# Reading a minibinder interface, side chain by side chain

A tryptophan sits in a glycine-rich loop of our target, a bacterial Activator of Hsp90 ATPase homologue 1/2-like C-terminal domain-containing protein. The site also offers a valine, a tyrosine and several acidic side chains.

Target sequence: MIKKEYHIFAPQTKVWDTLTNPKTIEAWGAVPAKMTDKKDFKFSLWGGSIHGTNLEVIPEKKLVREWYSDDDPETATKVTFTLTHKEGCTTLKLTHSGASSRNFDSIDKGWDDYYLGEIKKLLEKSN

Starting minibinder, 89 residues: SSNEVKLSRSAYEDPVRNIGRSALYRLRRRGEGAEAERDLERLVDILLGVARGEVSKEEAARALEEFVEKYPFMAQVVDALAQVVERLQ

Backbone model:
């Protein structure tokens, strides 16, 4: 199981927006994006290179997704984001379960390089 | 209505490369062979050239059309790449 914990100096609503609003998702780099904050929405990132379904949505607190990637398109995985906030800092926790051991390292690194790291960079730039 | 092209060069190149890598995995799974892989690599290089001023958007659009005519099963990839090109400043 992949686990990440990011501390982002931004409001909880802004961090939530980077996970659910396609315009903000495209701003941090996952172009083209189709996304909503609605349960059962079939989302896509990078034009379908990553895709899946919103399984559980607790606004601004929890987002659970069924998650597929083109490097292993038949393996359903599960990604869970949780947000907490204290004193101007939002803690974003991620778990990603069901990834094959073969792809673990590349998926683990990709979360930092193309996803969570880019979100943190976007939100902490200029404010 | 009006277009707000917001992609800087690095914000443009990353999705081109990421979508290109995904497309390569799709070609390999289908067993399309070396010609298809070379055609994809050439397409990606052309698209990266747009941000560098080496290729016009019109030239990129033609390259995308030629690729999808040869590989119709890649239509989703071509559509995604066309959207990225459209967003470049």
């Amino acid at each position: 199981m992949i686990k990440k914990e990011y501390h982002i100096f931004a409001p909880q609503t802004k961090v939530w927006d980077t996970l659910t609003n396609p315009k903000t998702i495209e701003a941090w780099g996952a172009v083209p994006a189709k996304m909503t904050d609605k349960k059962d929405f079939k989302f896509s990132l990078w034009g379908g290179s990553i895709h899946g379904t919103n399984l559980e949505v607790i606004p601004e607190k929890k987002l659970v997704r069924e998650w597929y990637s083109d490097d292993d398109p038949e393996t359903a995985t599960k990604v869970t984001f949780t947000l907490t906030h204290k004193e101007g800092c939002t803690t974003l926790k991620l778990t990603h379960s069901g990834a094959s051991s073969r792809n673990f390292d590349s998926i683990d690194k990709g979360w930092d390089d193309y996803y969570l790291g880019e979100i943190k960079k976007l939100l902490e730039k200029s404010n | 209505s009006s277009n707000e092209v917001k992609l800087s060069r690095s914000a443009y190149e990353d999705p081109v490369r990421n979508i290109g890598r995904s497309a390569l995995y799709r070609l390999r799974r289908r067993g399309e062979g070396a010609e298809a892989e070379r055609d994809l690599e050439r397409l990606v290089d052309i698209l990266l050239g747009v941000a560098r001023g080496e290729v016009s958007k019109e030239e990129a659009a033609r390259a995308l059309e030629e690729f999808v005519e040869k590989y119709p099963f890649m239509a989703q990839v071509v559509d995604a790449l066309a959207q990225v090109v459209e967003r470049l400043q």

Every structure and outcome here is a prediction, with no affinity measurement behind it. The binder approaches with helices 1 and 4, and each step changes the current lead, meaning the best binder so far.

## Step 1

Q: Is the effect of alanine in place of Ile19 on affinity positive, negative, or null?

A: Strongly negative, by prediction. Ile19, in binder helix 1, rests against target Trp46, and with alanine no reliable complex emerges. A methyl group is probably too small to cover the ring.

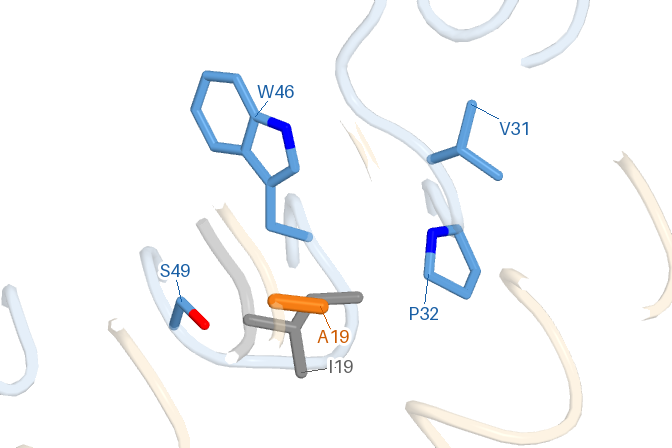
Alanine (orange) in place of Ile19 (gray), overlaid on the earlier pose, with target Val31, Pro32, Trp46 and Ser49 in blue. Each close-up shows one of several predicted models, with close polar atoms joined by dashes; a bond that most other predictions lack is treated as absent in the text.

## Step 2

Q: How does serine in place of Val84 affect recognition of the target?

A: Predicted recognition suffers badly. This helix 4 valine meets target Val31, and the serine variant finds no dependable pose. A small hydroxyl side chain seems a poor partner for that hydrocarbon.

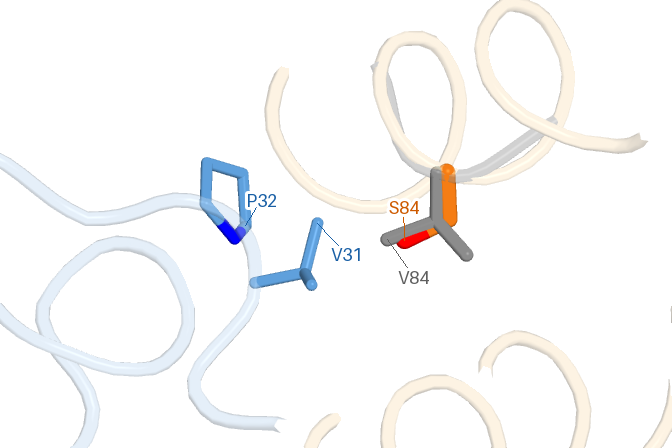
Serine in place of Val84, overlaid on the earlier pose beside target Val31 and Pro32.

## Step 3

Q: What do you expect valine in place of Leu7 to do to complex formation?

A: It is predicted to be heavily disfavoured, with no convincing placement of the binder. Leu7, in a binder loop, only grazes target Val31, so its contacts do not explain so large a loss.

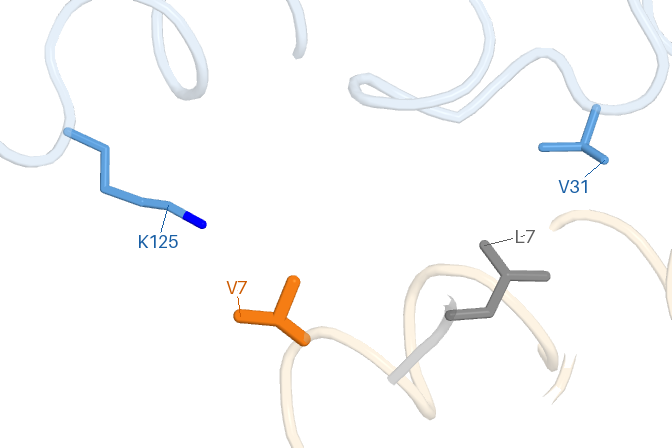
Valine in place of Leu7, overlaid on the earlier pose with target Val31 and Lys125.

## Step 4

Q: What's the verdict on glutamate in place of Arg21 with alanine in place of Ser22?

A: Unfavourable, with much weaker predicted binding and no trustworthy pose. In helix 1, Arg21 brushes target Tyr114, while Ser22 hydrogen-bonds to target Ser49 and Asp70. Adding negative charge near an acidic surface could hurt, as could removing the hydroxyl; we cannot separate the two.

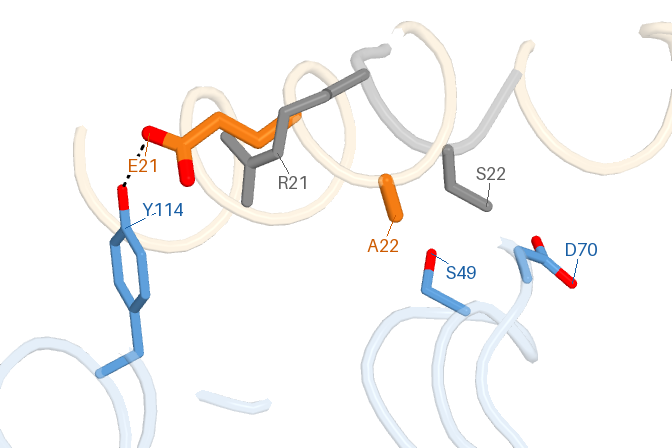
Glutamate in place of Arg21 and alanine in place of Ser22, with target Ser49, Asp70 and Tyr114.

## Step 5

Q: Is leucine in place of Ile19 positive, negative, or null for affinity?

A: Sharply negative in the model. Isoleucine's contact with target Trp46 gives way to an uncertain complex. The two side chains are equal in size, so branching may matter in this setting.

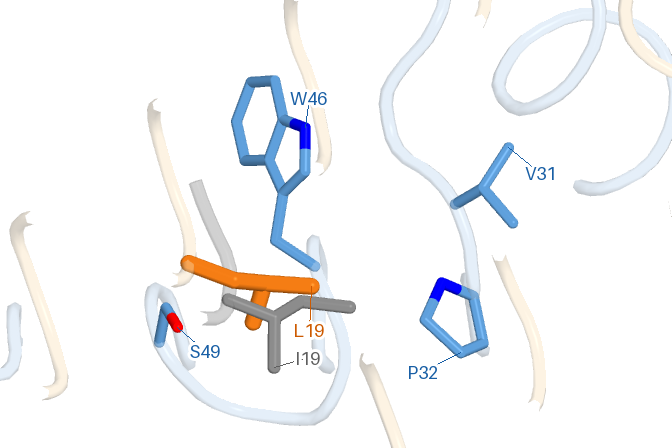
Leucine in place of Ile19, with target Val31, Pro32, Trp46 and Ser49.

## Step 6

Q: What happens to recognition with serines in place of Asp14 and Tyr25?

A: Predicted recognition improves greatly, and this becomes the current lead. In helix 1, Asp14 has no steady partner, whereas Ser14 lightly touches target Tyr114 and Glu118. Ser25 keeps the tyrosine's contact with target Asp71 and adds a hydrogen bond.

Binder Pro15 and Arg17 now meet target Gly29 and Tyr114 respectively, although binder Ser22 loses packing. Less charge repulsion near target Glu118 and a better polar fit at Asp71 are both plausible, but neither change earns the credit alone.

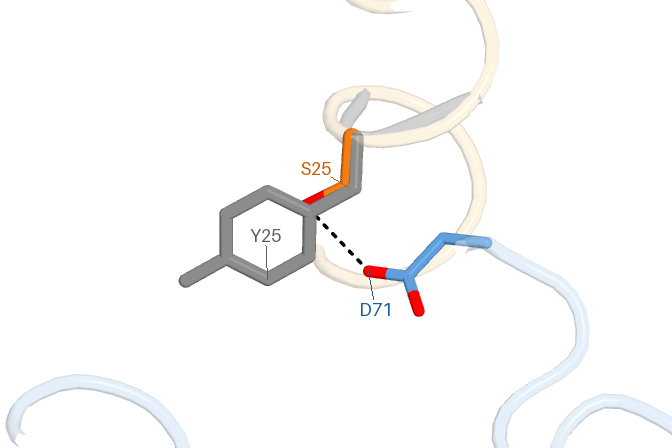
Serine in place of Tyr25 beside target Asp71, with the old binder overlaid on the new pose.

## Step 7

Q: Can you predict complex formation with asparagine in place of Ile19?

A: It is predicted to be strongly disfavoured, and the binder has no reliable placement. A polar amide presumably cannot replace isoleucine's hydrophobic contact with target Trp46.

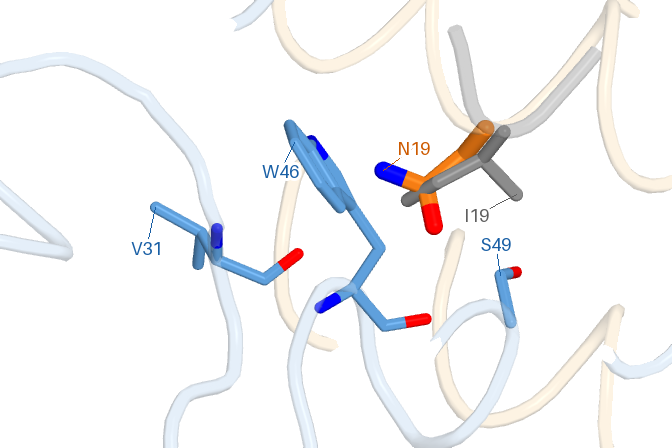
Asparagine in place of Ile19, overlaid on the earlier pose with target Val31, Trp46 and Ser49.

## Step 8

Q: What's the verdict on phenylalanine in place of Ser22?

A: Unfavourable, with weaker predicted binding. In the current lead, serine only skims target Ser49 and Asp71; phenylalanine presses on target Trp46, Ser49, Ile50 and Tyr114. The pose shifts, adding hydrogen bonds to the target backbone but costing binder Leu7, Pro15 and Arg17 their packing. The ring apparently makes room at their expense.

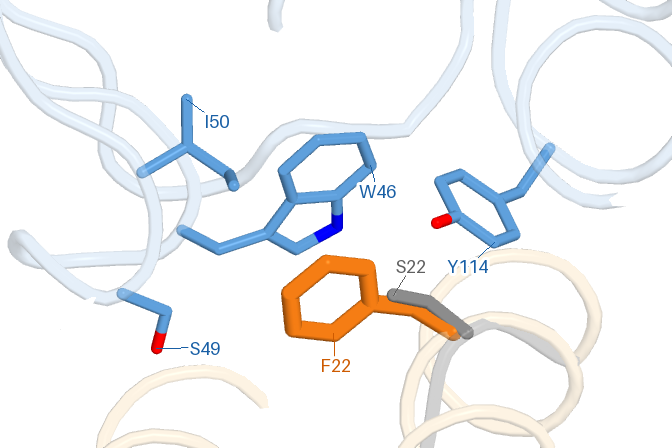
Phenylalanine in place of Ser22 among target Trp46, Ser49, Ile50 and Tyr114, with the old binder overlaid on the new pose.

## Step 9

Q: Is the effect of valine in place of Ile19 positive, negative, or null?

A: Negative for computed affinity. Valine still reaches target Trp46, but binder Arg17 leaves target Tyr114. Being a carbon smaller, valine probably fills the space less well.

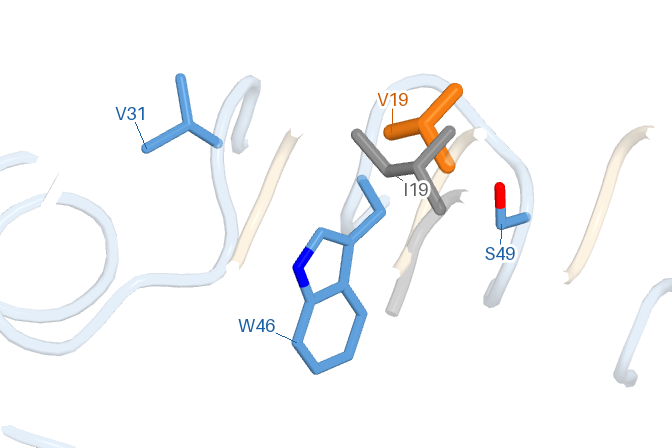
Valine in place of Ile19, with target Val31, Trp46 and Ser49.

## Step 10

Q: How does recognition respond to leucine in place of Ile19 with tyrosine in place of Arg87?

A: Predicted recognition looks essentially the same, so the current lead stays. Leucine maintains contact with target Trp46. In helix 4, tyrosine keeps arginine's packing against target Val31 but gives up its salt bridge to target Glu26. Both changes could be neutral, or they could cancel.

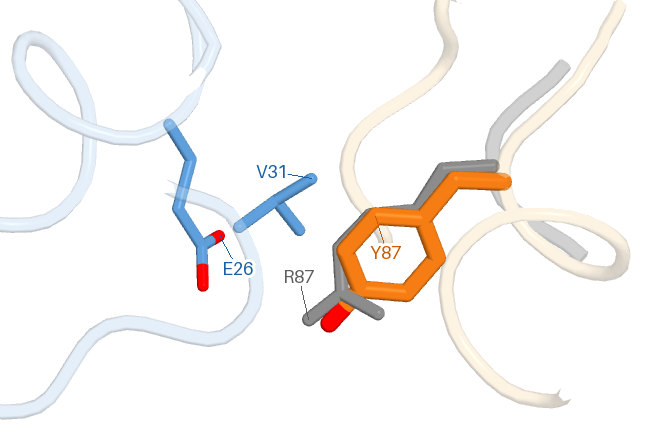
Tyrosine in place of Arg87, with target Glu26 and Val31.

## Step 11

Q: What do you predict for leucine in place of Ile19 alone, on the current lead?

A: Complex formation is predicted to be favoured, and the change is carried forward. Leucine, like isoleucine, lies against target Trp46, and binder Arg26 gains packing on target Asp70.

The same change fares badly in step 5, before the two serines, so its value depends on its surroundings. We can also infer that tyrosine offsets the gain in step 10, perhaps through the lost salt bridge.

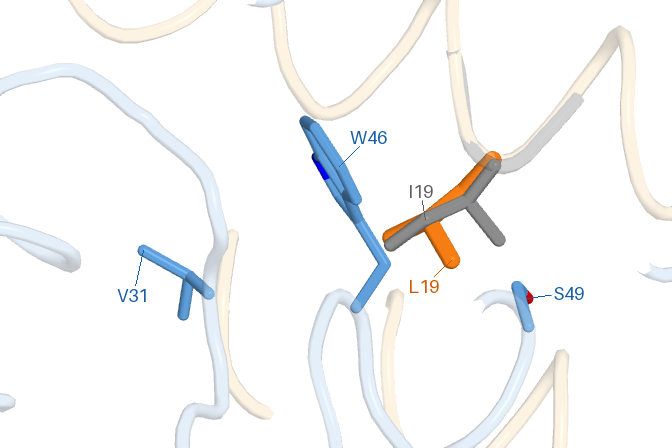
Leucine in place of Ile19, with target Val31, Trp46 and Ser49.

## Step 12

Q: What's the verdict on alanine in place of Pro15?

A: Favourable: predicted binding improves, and alanine joins the current lead. Either residue sits against target Gly29, but binder Leu7 now reaches target Ala27, binder Ala11 meets target Trp28, and binder Ser10 hydrogen-bonds to target Glu118. Removing proline's backbone constraint may let this end of helix 1 settle closer.

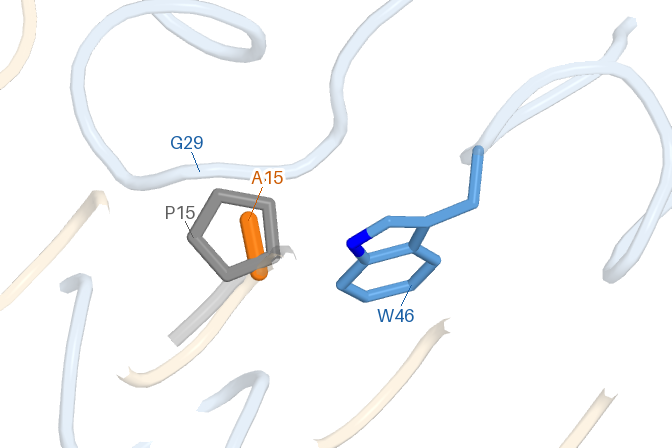
Alanine in place of Pro15, with target Gly29 and Trp46.

## Step 13

Q: Is tyrosine in place of Arg21, with phenylalanine in place of Val84, positive, negative, or null?

A: Very negative for predicted affinity, leaving no credible pose. Binder Arg21 by now hydrogen-bonds to target Ser106 and lies against target Tyr114, while binder Val84 meets target Val31. Lost hydrogen bonds or crowding by either ring could be responsible.

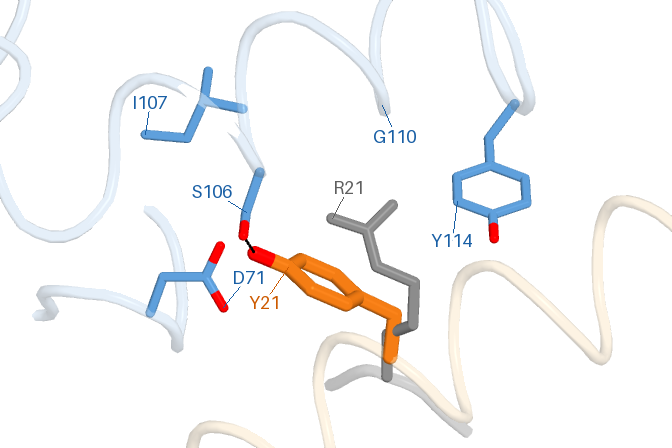
Tyrosine in place of Arg21, with target Asp71, Ser106, Ile107, Gly110 and Tyr114.

## Step 14

Q: Can you tell me how threonine in place of Ser14 affects recognition?

A: Modelled recognition suffers. Threonine keeps serine's contact with target Glu118, adds a hydrogen bond to it and touches target Gly29. However, binder Val5 loses target Lys23, Glu26 and Ala27, suggesting that the local gain displaces the binder's N-terminal loop.

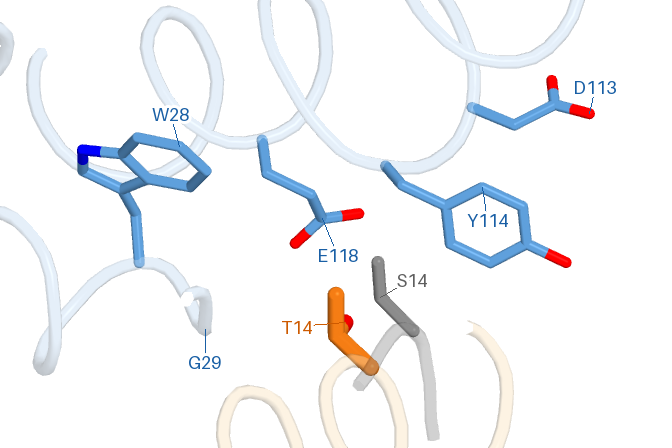
Threonine in place of Ser14, with target Trp28, Gly29, Asp113, Tyr114 and Glu118.

## Step 15

Q: How should aspartate in place of Gln76 affect complex formation?

A: It is predicted to make little difference and is not kept. The helix 4 glutamine hydrogen-bonds to the backbone of target Gly47, which the shorter aspartate hardly reaches. That bond appears dispensable.

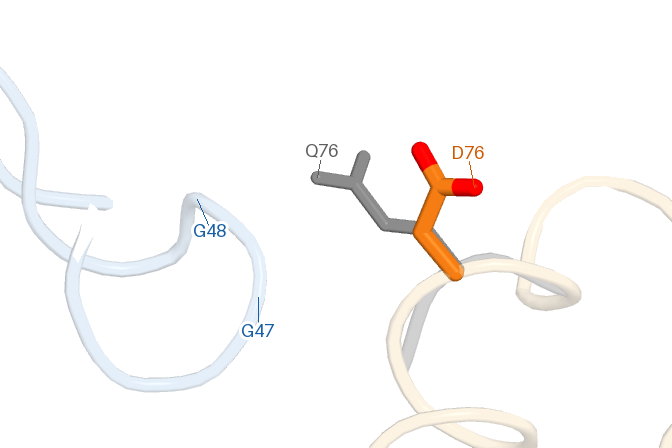
Aspartate in place of Gln76, with target Gly47 and Gly48.

## Step 16

Q: What's the verdict on isoleucine in place of Ala15?

A: Unfavourable, with far weaker predicted binding. Isoleucine retains target Gly29 and adds Val31, but binder Leu7 loses target Ala27 and Val31, and binder Val5 loses target Lys23. The branched bulk probably wedges the binder's loop away.

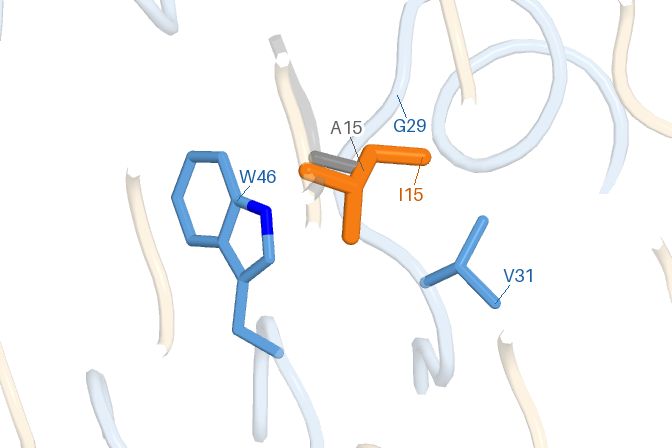
Isoleucine in place of Ala15, with target Gly29, Val31 and Trp46.

## Step 17

Q: Is the effect of asparagine in place of Arg29 positive, negative, or null?

A: About null for predicted affinity, so arginine stays. This helix 1 position keeps its hydrogen bond to the backbone of target Asp70, while losing the salt bridge to that residue and contact with target Pro73. Those may contribute little, or new packing of binder Ser25 against target Asp70 may compensate.

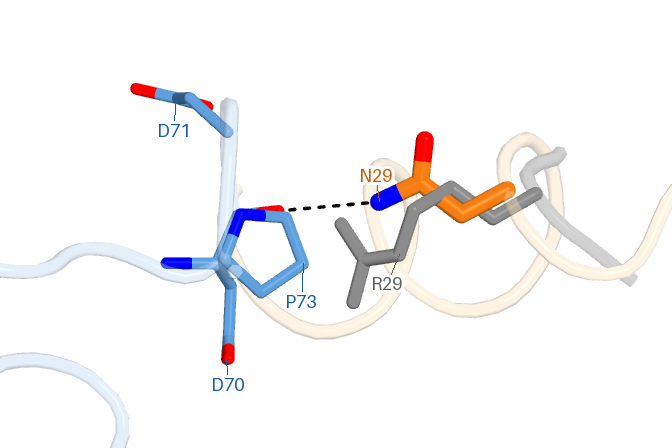
Asparagine in place of Arg29, with target Asp70, Asp71 and Pro73.

## Step 18

Q: What does leucine in place of Asn18 do to recognition?

A: Predicted recognition is essentially unchanged, and asparagine stays. From helix 1, both side chains touch target Trp46 and Tyr114, so size may matter more than polarity here. Binder Arg21 trades a hydrogen bond to target Ser106 for packing against it.

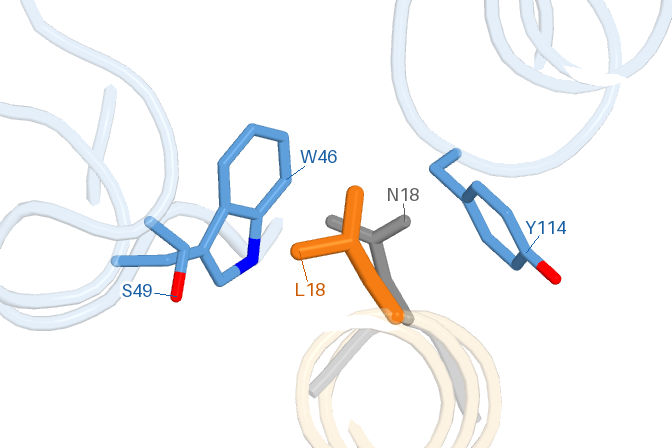
Leucine in place of Asn18, with target Trp46, Ser49 and Tyr114.

## What this target wants

The best design comes from step 12 and is predicted to bind far better than the start. It carries serines in place of Asp14 and Tyr25, alanine in place of Pro15, and leucine in place of Ile19.

Final sequence: SSNEVKLSRSAYESAVRNLGRSALSRLRRRGEGAEAERDLERLVDILLGVARGEVSKEEAARALEEFVEKYPFMAQVVDALAQVVERLQ

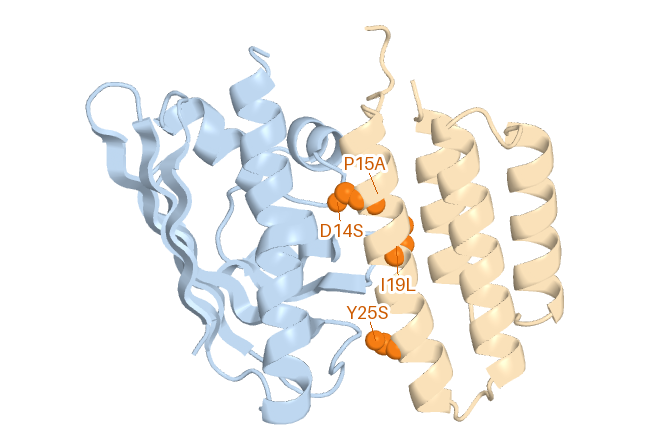
The final complex, with the target pale blue, the binder pale orange and side chains that differ from the start as orange spheres.

The predictions favour a substantial aliphatic side chain at binder position 19 against target Trp46, with leucine preferred once positions 14 and 25 are serines. They favour those serines as a pair, and a small alanine at 15 over target Gly29. Around target Val31 they favour keeping binder Leu7, Val84 and Arg87, the last also pairing with target Glu26. Binder Arg21 and Ser22 supply hydrogen bonds, though Arg21 is never changed alone. Positions 18, 29 and 76 each tolerate the one alternative tried.

They disfavour small or polar residues at binder position 19, valine at 7 and serine at 84. They also disfavour added bulk at 14, 15 and 22, where new local contacts come with lost packing elsewhere.